Editing a minibinder against ribosomal protein uL14

Let's begin with a tyrosine. It is the only one in our binding site on the large ribosomal subunit protein uL14, and it shares that site with many aliphatic side chains, lysines and arginines. Facing it is a 65-residue minibinder with three helices.

Here is the target: MSKRGRGGSAGGKFRISLGLPVGAVINCADNTGAKNLYVIAVHGIKGRLNRLPAAGVGDMFVATVKKGKPELRKKVMPAVVIRQRKPFRRKDGVFIYFEDNAGVIVNNKGEMKGSAITGPVAKECADLWPRIASNASSVA

And here is the starting binder: EDFWSFSPEEIVRIIFENLYRWEKNFEDGEEVERYLRALLEELEEVDDENGAAIREVIERFLEEQ

This is the structural model for those sequences.
């Protein structure tokens, strides 16, 4: 359809429902030693001006680790959402959701701190983040 | 130096952008203040430059309320 005819490629993004408001705690799916991630703030805020900042699959956010290795709990780090429980619509009209909310720790360039990801990575995330896609065991 | 993180300047910008939307979207200042105080608790163990920058912005905002 013309006004929604662009895929998840660079330059054009299909809008999805955002499942992770600030303050959310999500699983950390990488092998860095972080068990979870706390969403402090969302990078490149999406959505309408009069809505709370929230992140969805493929979004970068500012994170802390609440559970995990002590050295990781002492830092504020960028992270990217790879799965969300909140259903969202894809361009083909299918609604999809994941069993959990999950993210992976990255640097500000999108390179992962870890080398492995547990569980699937949403296609929307894999399309935006090549380094995350390369470490994914499956893309859903 | 921490190649794996935001610069302090970047983190301050991100926090300000989010604060603006928090302030516009909560029904009253008490809700914003509750979130910001909870965030300060979440940052208690954090000792890097970005954590310090976030604390400074939040504490200044709360003093002005």
């Amino acid at each position: 359809m013309s006004k929604r005819g662009r895929g998840g490629s660079a330059g054009g993004k299909f809008r999805i429902s955002l499942g992770l408001p600030v303050g959310a705690v999500i699983n950390c799916a990488d092998n860095t030693g972080a068990k979870n991630l706390y969403v402090i703030a969302v990078h490149g805020i999406k959505g309408r001006l009069n809505r709370l900042p929230a992140a969805g699959v493929g979004d970068m956010f500012v994170a802390t680790v609440k559970k995990g290795k002590p050295e990781l709990r002492k830092k504020v780090m960028p992270a990217v959402v790879i799965r969300q429980r909140k259903p969202f619509r894809r361009k083909d009209g299918v609604f999809i959701y994941f069993e959990d909310n999950a993210g992976v720790i990255v640097n500000n360039k999108g390179e992962m701190k870890g080398s492995a990801i547990t569980g699937p990575v949403a296609k929307e995330c894999a399309d935006l983040w090549p380094r995350i896609a390369s470490n994914a065991s499956s893309v859903a | 130096e921490d190649f794996w993180s935001f610069s302090p300047e970047e983190i301050v910008r991100i926090i300000f952008e989010n604060l603006y939307r928090w302030e516009k979207n909560f029904e009253d200042g008490e809700e914003v203040e509750r979130y910001l105080r909870a965030l300060l608790e979440e940052l208690e163990e954090v000792d890097d430059e970005n954590g310090a920058a976030i604390r400074e912005v939040i504490e200044r905002f709360l003093e002005e309320q």

Every structure and outcome you will meet is a computed prediction, and none has been measured in an experiment. Each mutant is made from the best design so far, the incumbent, and is compared with it. Its edits carry forward only if it takes the incumbent's place.

1. We start with F3Q+E45Q+V46A, all in binder loops. Phe3 grazes the target, Glu45 forms a salt bridge with target Arg73, and Val46 rests against target Lys74 and Lys75. In silico, these edits should lower affinity sharply. The salt bridge goes, Ala46 makes only glancing contact, and Gln3 finds no steady partner. Losing both charge pairing and packing in one loop is the likely cost.

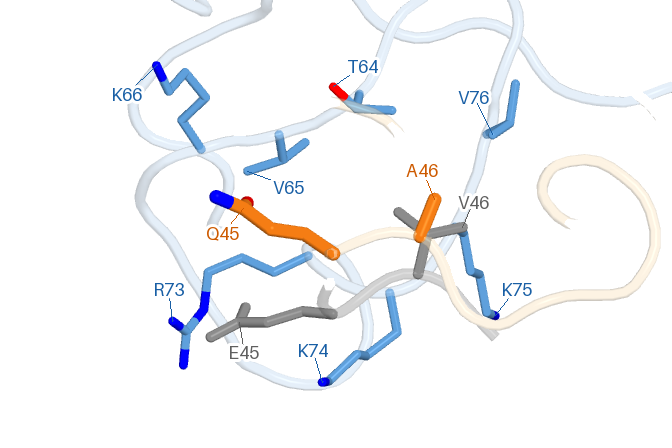
V46A and E45Q near target Arg73, Lys74 and Lys75, with old side chains in gray, new ones in orange and target residues in blue. These views use one predicted model apiece and draw its polar contacts as dashes; some don't hold up in repeat predictions, and the text doesn't count them.

2. Now take E17P+Y35F+L43M. In binder helix 2, Tyr35 touches target Val22 and hydrogen-bonds to the backbone of target Ile40, while Glu17 and Leu43 make little contact. The prediction flags affinity as down. Phe35 still packs, but it has no hydroxyl to make that bond. Proline may also strain helix 1, and we cannot separate the two effects.

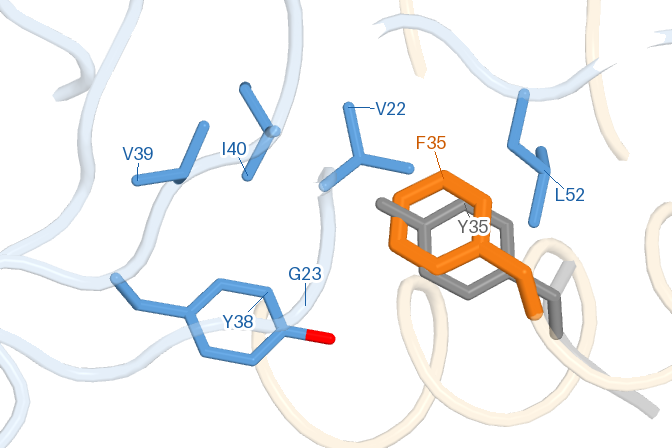
Y35F beside target Val22, Gly23, Ile40 and Leu52.

3. Next is N18G+E45R. Binder Asn18, in helix 1, sits among target Ala41, Ile45 and Pro53 and hydrogen-bonds to the Val42 backbone; binder Glu45 pairs with target Arg73. With these edits, we expect a poorer binder than the incumbent. Gly18 gives up nearly all those contacts. Arg45 finds backbone bonds but puts its positive charge near target Lys66. Either change could be responsible.

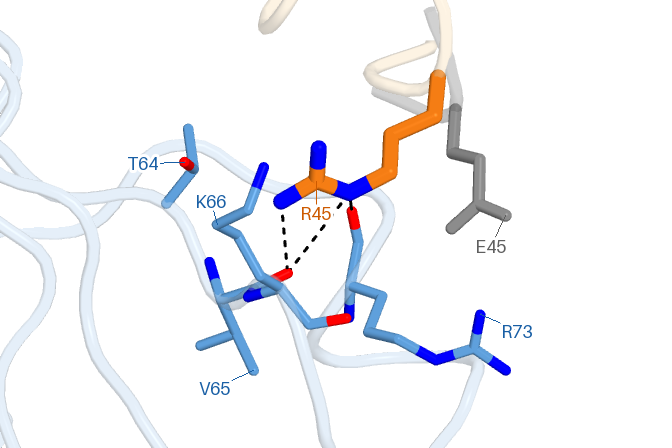
E45R with target Val65, Lys66 and Arg73.

4. Consider W4F+D48N+A52E. In the binder's loops, Trp4 lies against target Asn107 and Lys113, and Asp48 touches target Lys75 and bonds to the Val76 backbone. Binder Ala52 has no steady contact. This mutant is predicted to bind much more loosely. Phe4 still packs and Glu52 stays out of contact, but Asn48 loses the backbone bond. Perhaps a neutral amide is a poorer acceptor here than a carboxylate.

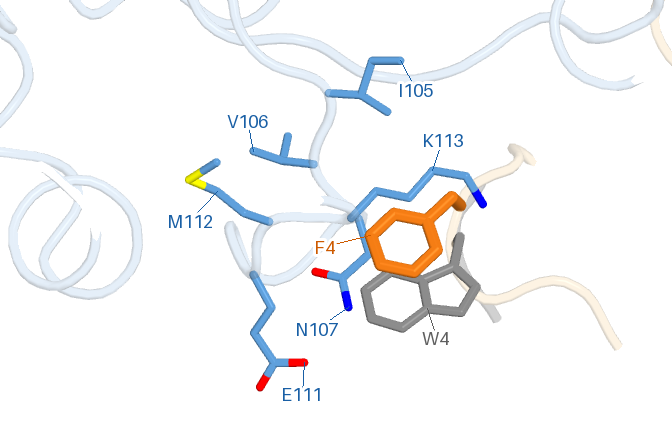
W4F against target Val106, Asn107, Met112 and Lys113.

5. In F3Y+E17L+L39Y, binder Phe3 and Glu17 start out only brushing the target, while Leu39, in helix 2, leans on target Ile40. Introducing these edits lowers the predicted affinity. Tyr3 gains hydrogen bonds to target Asn107 and Glu111, but Tyr39 leaves Ile40 for target Val22 and Tyr38, and binder Tyr35 loses Val22. The larger ring may be crowding its neighbour.

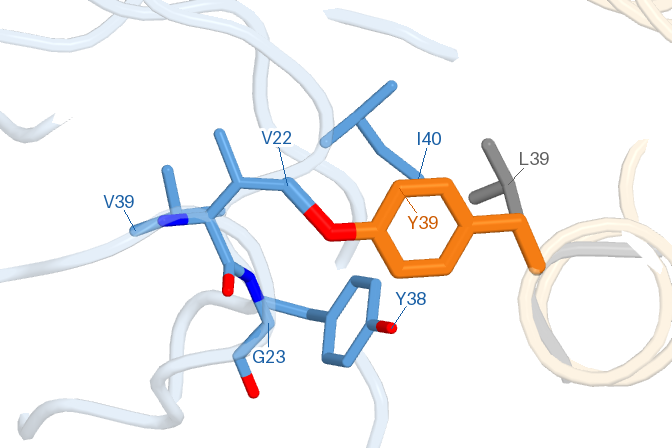
L39Y near target Val22, Tyr38 and Ile40.

6. Now F6M+I15V+W22F. Binder Phe6, in the opening loop, covers target Met60, Val62 and Pro78. In helix 1, Ile15 skims target Ile40 and Ala41, and Trp22 meets target Val22 and Pro53. Swapping in these edits is expected to leave a stronger binder, and all three pass into a new incumbent. Met6 touches target Pro78 and Asn108, Phe22 touches target Val22 and Leu52, and binder Phe3 gains packing. Smaller hydrophobic side chains may let the surfaces settle together, though no single edit can take the credit.

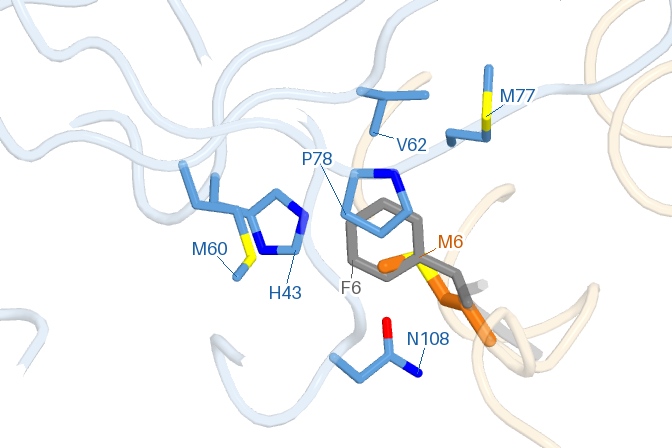
F6M among target Met60, Val62, Pro78 and Asn108.

7. Take L39Y+V46E. Binder Leu39 now contacts target Tyr38 and Ile40, and Val46 lies along target Lys74 and Lys75. In silico, the pair should lower affinity greatly. No reliable bound arrangement emerges, so we have no new contacts to explain the result.

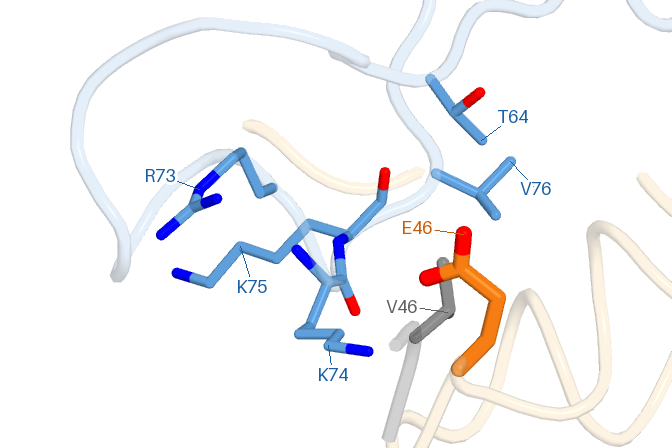
V46E with target Arg73, Lys74, Lys75 and Val76.

8. Next comes R21Y+D47N. Binder Arg21, in helix 1, stretches across target Ile45, Leu49 and Pro53 and bonds to the Gly47 backbone. Binder Asp47 shares a backbone-to-backbone bond with target Lys74. Computed affinity is flagged as far down. Asn47 keeps its bond and Tyr21 makes ample contact, but binder Phe22 loses target Val22, and binder Asn25 loses its bond to target Leu49. A rigid ring may disturb neighbours that a flexible arginine accommodates.

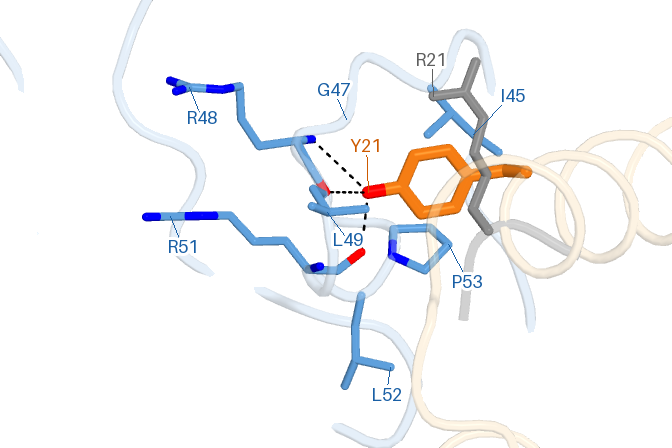
R21Y beside target Ile45, Arg48, Arg51 and Pro53.

9. Now I11Y+N18E+F26W. Binder Ile11 touches target Val62, Asn18 holds the backbone of target Val42, and Phe26 rests on target Leu52. These edits give what is modelled as a far poorer binder than the incumbent. Glu18 keeps the bond but loses target Ile45. Both new rings find contacts, yet binder Asn25 loses its bonds to target Leu49 and Arg51. The added bulk plausibly shifts helix 1.

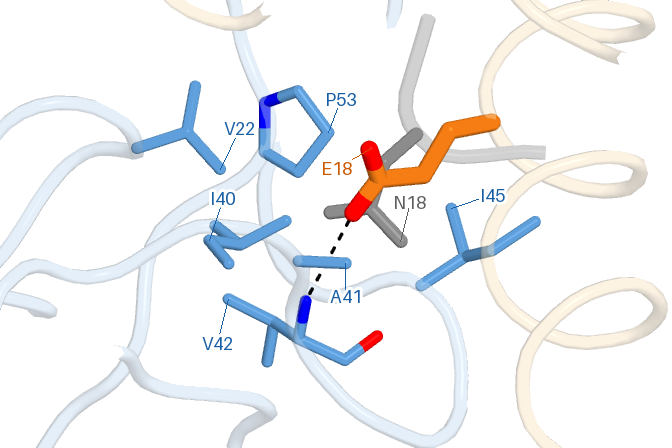
N18E near target Ala41, Val42, Ile45 and Pro53.

10. N18M+L43F changes that same binder asparagine, along with Leu43 in helix 2, which only just reaches target Ile40, Thr64 and Val76. As for this pair, the prediction is much looser binding. The complex is too uncertain for us to read contacts. Methionine cannot reproduce the amide's hydrogen bond, which may matter, but the bulkier Phe43 could contribute too.

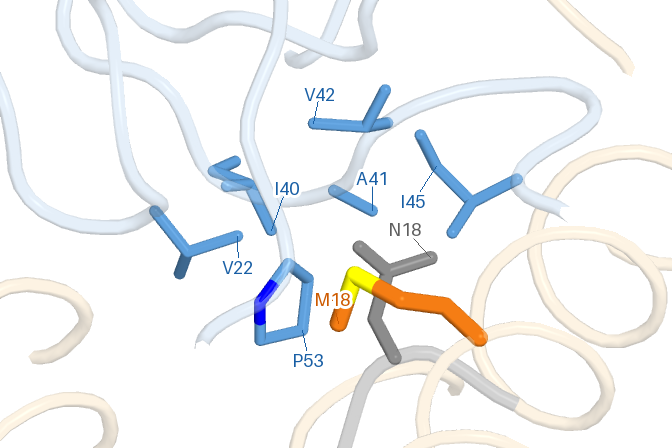
N18M with target Ala41, Val42 and Pro53.

11. Consider W4P+I11V. Binder Trp4 now lies on target Ile105 and Lys113, and Ile11, in helix 1, on target Val62. Introducing the pair raises predicted affinity, so this mutant becomes the incumbent. Pro4 merely brushes target Asn107 and Asn108, and Val11 has no steady contact. The contacts do not explain this gain.

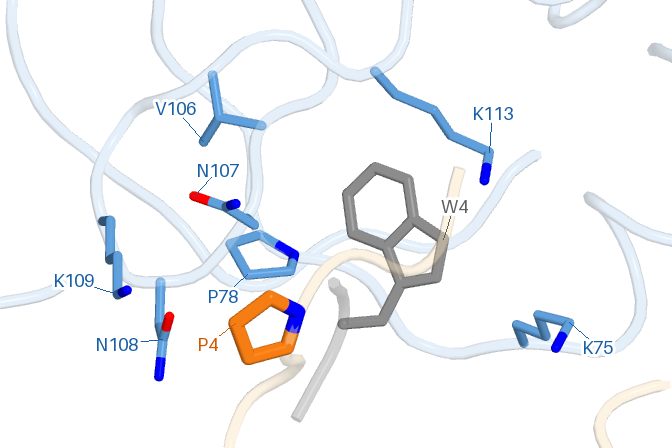
W4P near target Asn107, Asn108 and Lys113.

12. Here is a single edit, F3I. Binder Phe3 currently sits against target Asn107, Met112 and Lys113. Swapping in isoleucine is expected to leave an about equally good binder, and the incumbent keeps Phe3. Ile3 moves over to target Glu71, Leu72, Lys75 and Met77. This end of the binder seems able to trade one resting place for another.

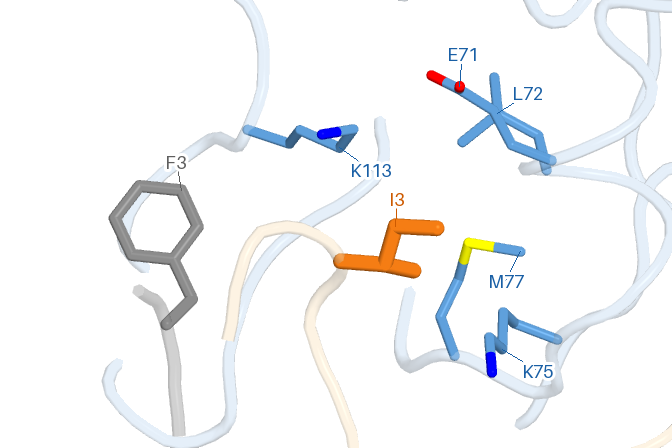
F3I with target Glu71, Leu72, Lys75 and Met77, the old binder laid onto the new pose.

13. P4Y replaces the binder's loop proline, which lightly touches target Asn107 and Asn108. In silico, it should raise affinity, and Tyr4 joins the incumbent. The tyrosine contacts target Lys75, Met77, Pro78 and Lys113, and its backbone bonds to that of target Asn108. Here the edit stands alone, so it earns the credit. Probably the ring covers nonpolar surface, including the lysines' carbon chains, while the backbone bond secures the loop.

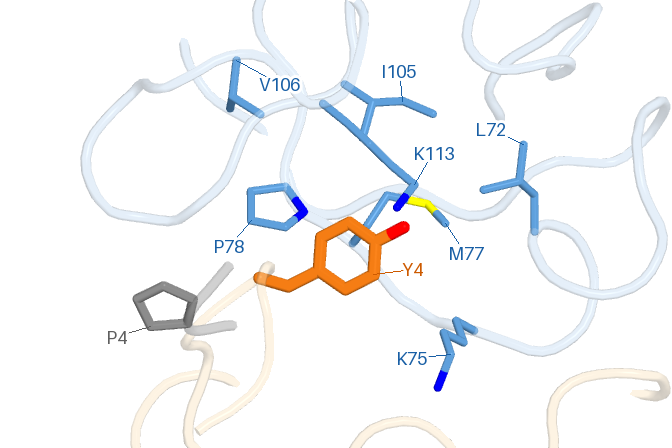
P4Y among target Lys75, Met77, Pro78 and Lys113, the old binder laid onto the new pose.

14. Now L39I+D48S. Binder Leu39 spans target Tyr38 and Ile40, and Asp48 touches target Lys75 and bonds to the Val76 backbone. The prediction flags a large drop in affinity. Ile39 keeps only Ile40, and Ser48 loses the bond. Serine may be too short to reach, and isoleucine's earlier branching may fit less well.

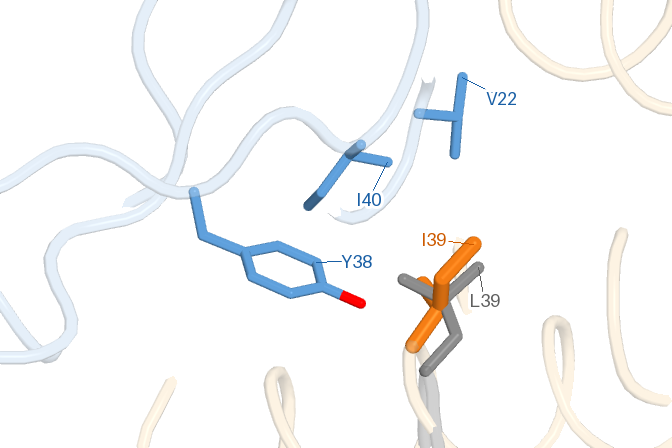
L39I beside target Val22, Tyr38 and Ile40.

15. D47E lengthens the binder loop residue whose backbone bonds to target Lys74. With this edit, predicted binding is on par with the incumbent, which keeps Asp47. Glu47 preserves the bond and adds some packing on Lys74. A bond between backbones presumably cares little which acid is attached.

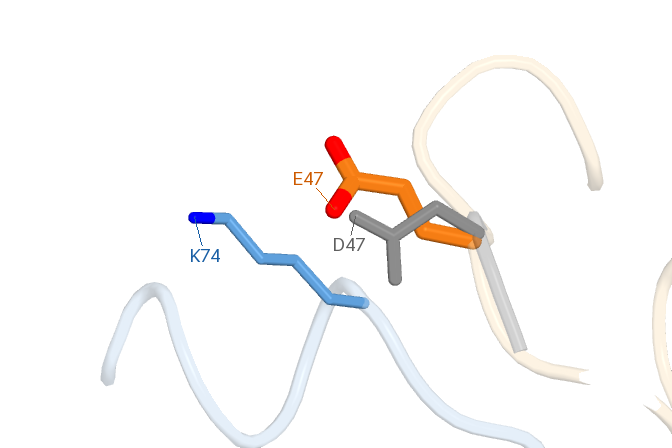
D47E next to target Lys74.

16. Y20W alters a residue of binder helix 1 that scarcely reaches target Leu49. This mutant is modelled to bind much like the incumbent, so Tyr20 stays. Trp20 makes the same faint contact, which suggests the position is too peripheral for a larger ring to help.

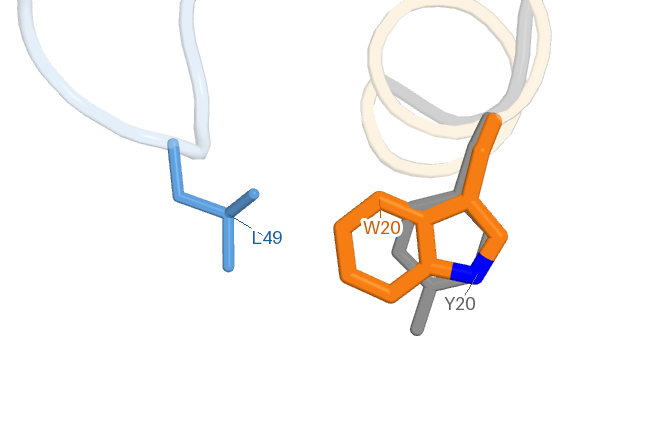
Y20W next to target Leu49.

17. Take S7G+L39I+D47E. Binder Ser7 has no steady partner, Leu39 contacts target Tyr38 and Ile40, and Asp47 bonds to target Lys74. Introducing these edits lowers computed affinity. Glu47 keeps the bond, while Ile39 now hardly reaches either partner. Since D47E alone is about neutral, suspicion falls on the lost packing, or on a floppier loop with Gly7.

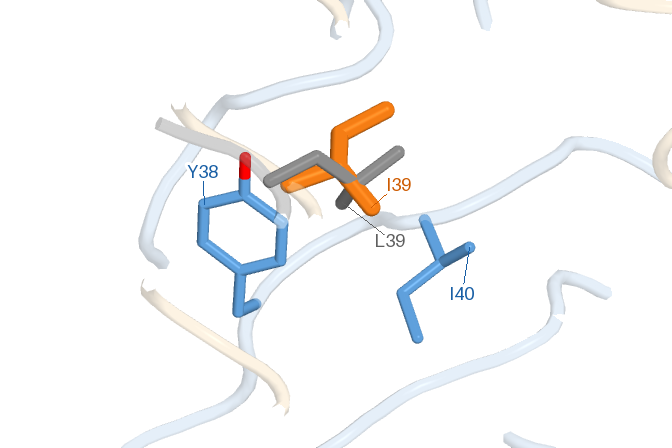
L39I facing target Tyr38 and Ile40.

18. Next is F3I+E17R+N50L. Binder Phe3 nestles against target Val106, Asn107, Met112 and Lys113, with a backbone bond to Asn107. Binder Glu17 and Asn50 graze target Ile45 and Val76, respectively. Swapping in these edits is predicted to leave a weaker binder. Arg17 and Leu50 both gain contact, but Ile3 largely lets go, and binder Tyr4 loses its bond to target Asn108. Phe3 may matter more now that Tyr4 is beside it.

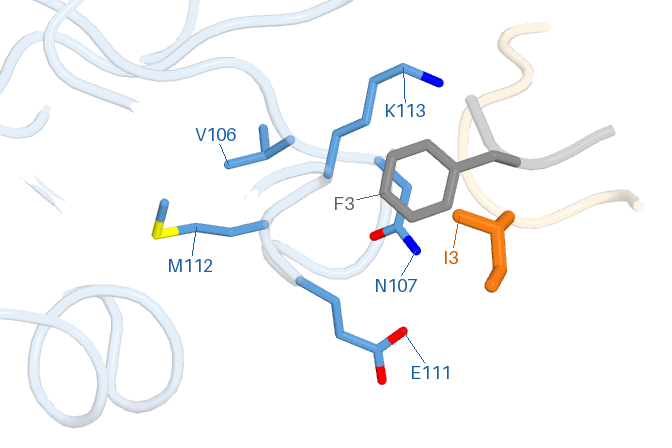
F3I near target Val106, Asn107, Met112 and Lys113.

19. Consider D47E+D48S+N50L. Binder Asp47 and Asp48 bond to the backbone at target Lys74 and Val76, respectively, and binder Asn50, in helix 3, skims Val76. In silico, these edits should lower affinity substantially. Glu47 holds on and Leu50 packs against Val76, but Ser48 has no steady contact, and binder Phe3 and Tyr4 lose their backbone bonds. Every mutant that replaces Asp48 fares far worse, which points to that residue, although it is never changed alone.

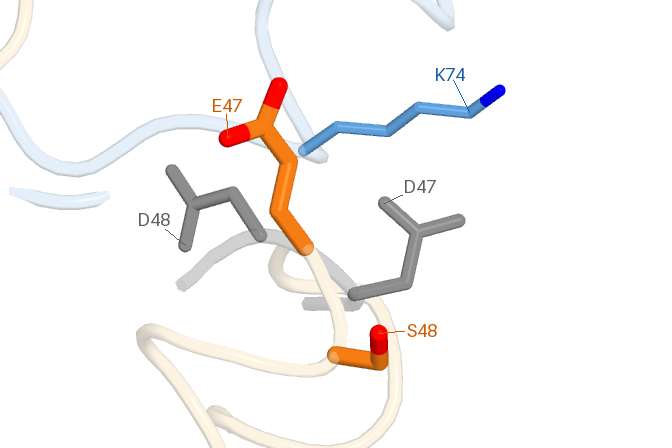
D48S and D47E with target Lys74, the old binder laid onto the new pose.

So the best design is mutant 13, which carries W4Y+F6M+I11V+I15V+W22F relative to the start. It is predicted to bind far better than the starting binder, and its interface is modelled with confidence.

Here is its sequence: EDFYSMSPEEVVRIVFENLYRFEKNFEDGEEVERYLRALLEELEEVDDENGAAIREVIERFLEEQ

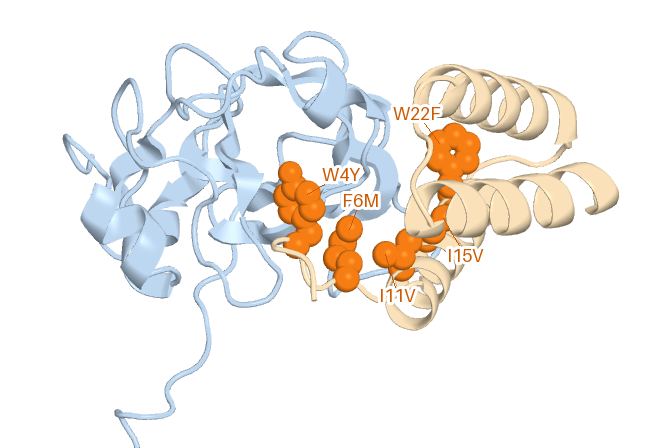
The whole final complex, with the target in pale blue, the binder in pale orange and side chains that differ from the start as orange spheres.

What, then, does this target want? In the binder's opening loop, the predictions favor aromatic Phe3 and Tyr4, with backbone bonds to target Asn107 and Asn108, and Met6 lying along target Val76 to Pro78. Tyr4 has the cleanest evidence, as the only gain from an isolated edit.

Along binder helix 1, they favor polar side chains that reach the target's backbone: a compact amide at Asn18, a long, flexible Arg21, and Asn25. Hydrophobic Ile14 and Phe22 supply packing. The smaller residues at 11, 15 and 22 arrive in combinations, so their separate worth is uncertain.

In binder helix 2 and the following loop, they favor Leu39 against target Ile40 and our opening tyrosine, Tyr38. The acids Glu42 and Glu45 pair with target Lys66 and Arg73, nonpolar Val46 lies along target Lys74 and Lys75, and the carboxylate of Asp48 holds the backbone of target Val76.

Binder position 20 tolerates tryptophan and position 47 glutamate, with no predicted gain. With the caution that the evidence comes from combined edits, the predictions argue against replacing Asn18 or Asp48, removing the acid at 45, reshaping Leu39 or Val46, or putting a ring at 21. Above all, they give little support to extra packing that comes at the expense of hydrogen bonds to the target's backbone.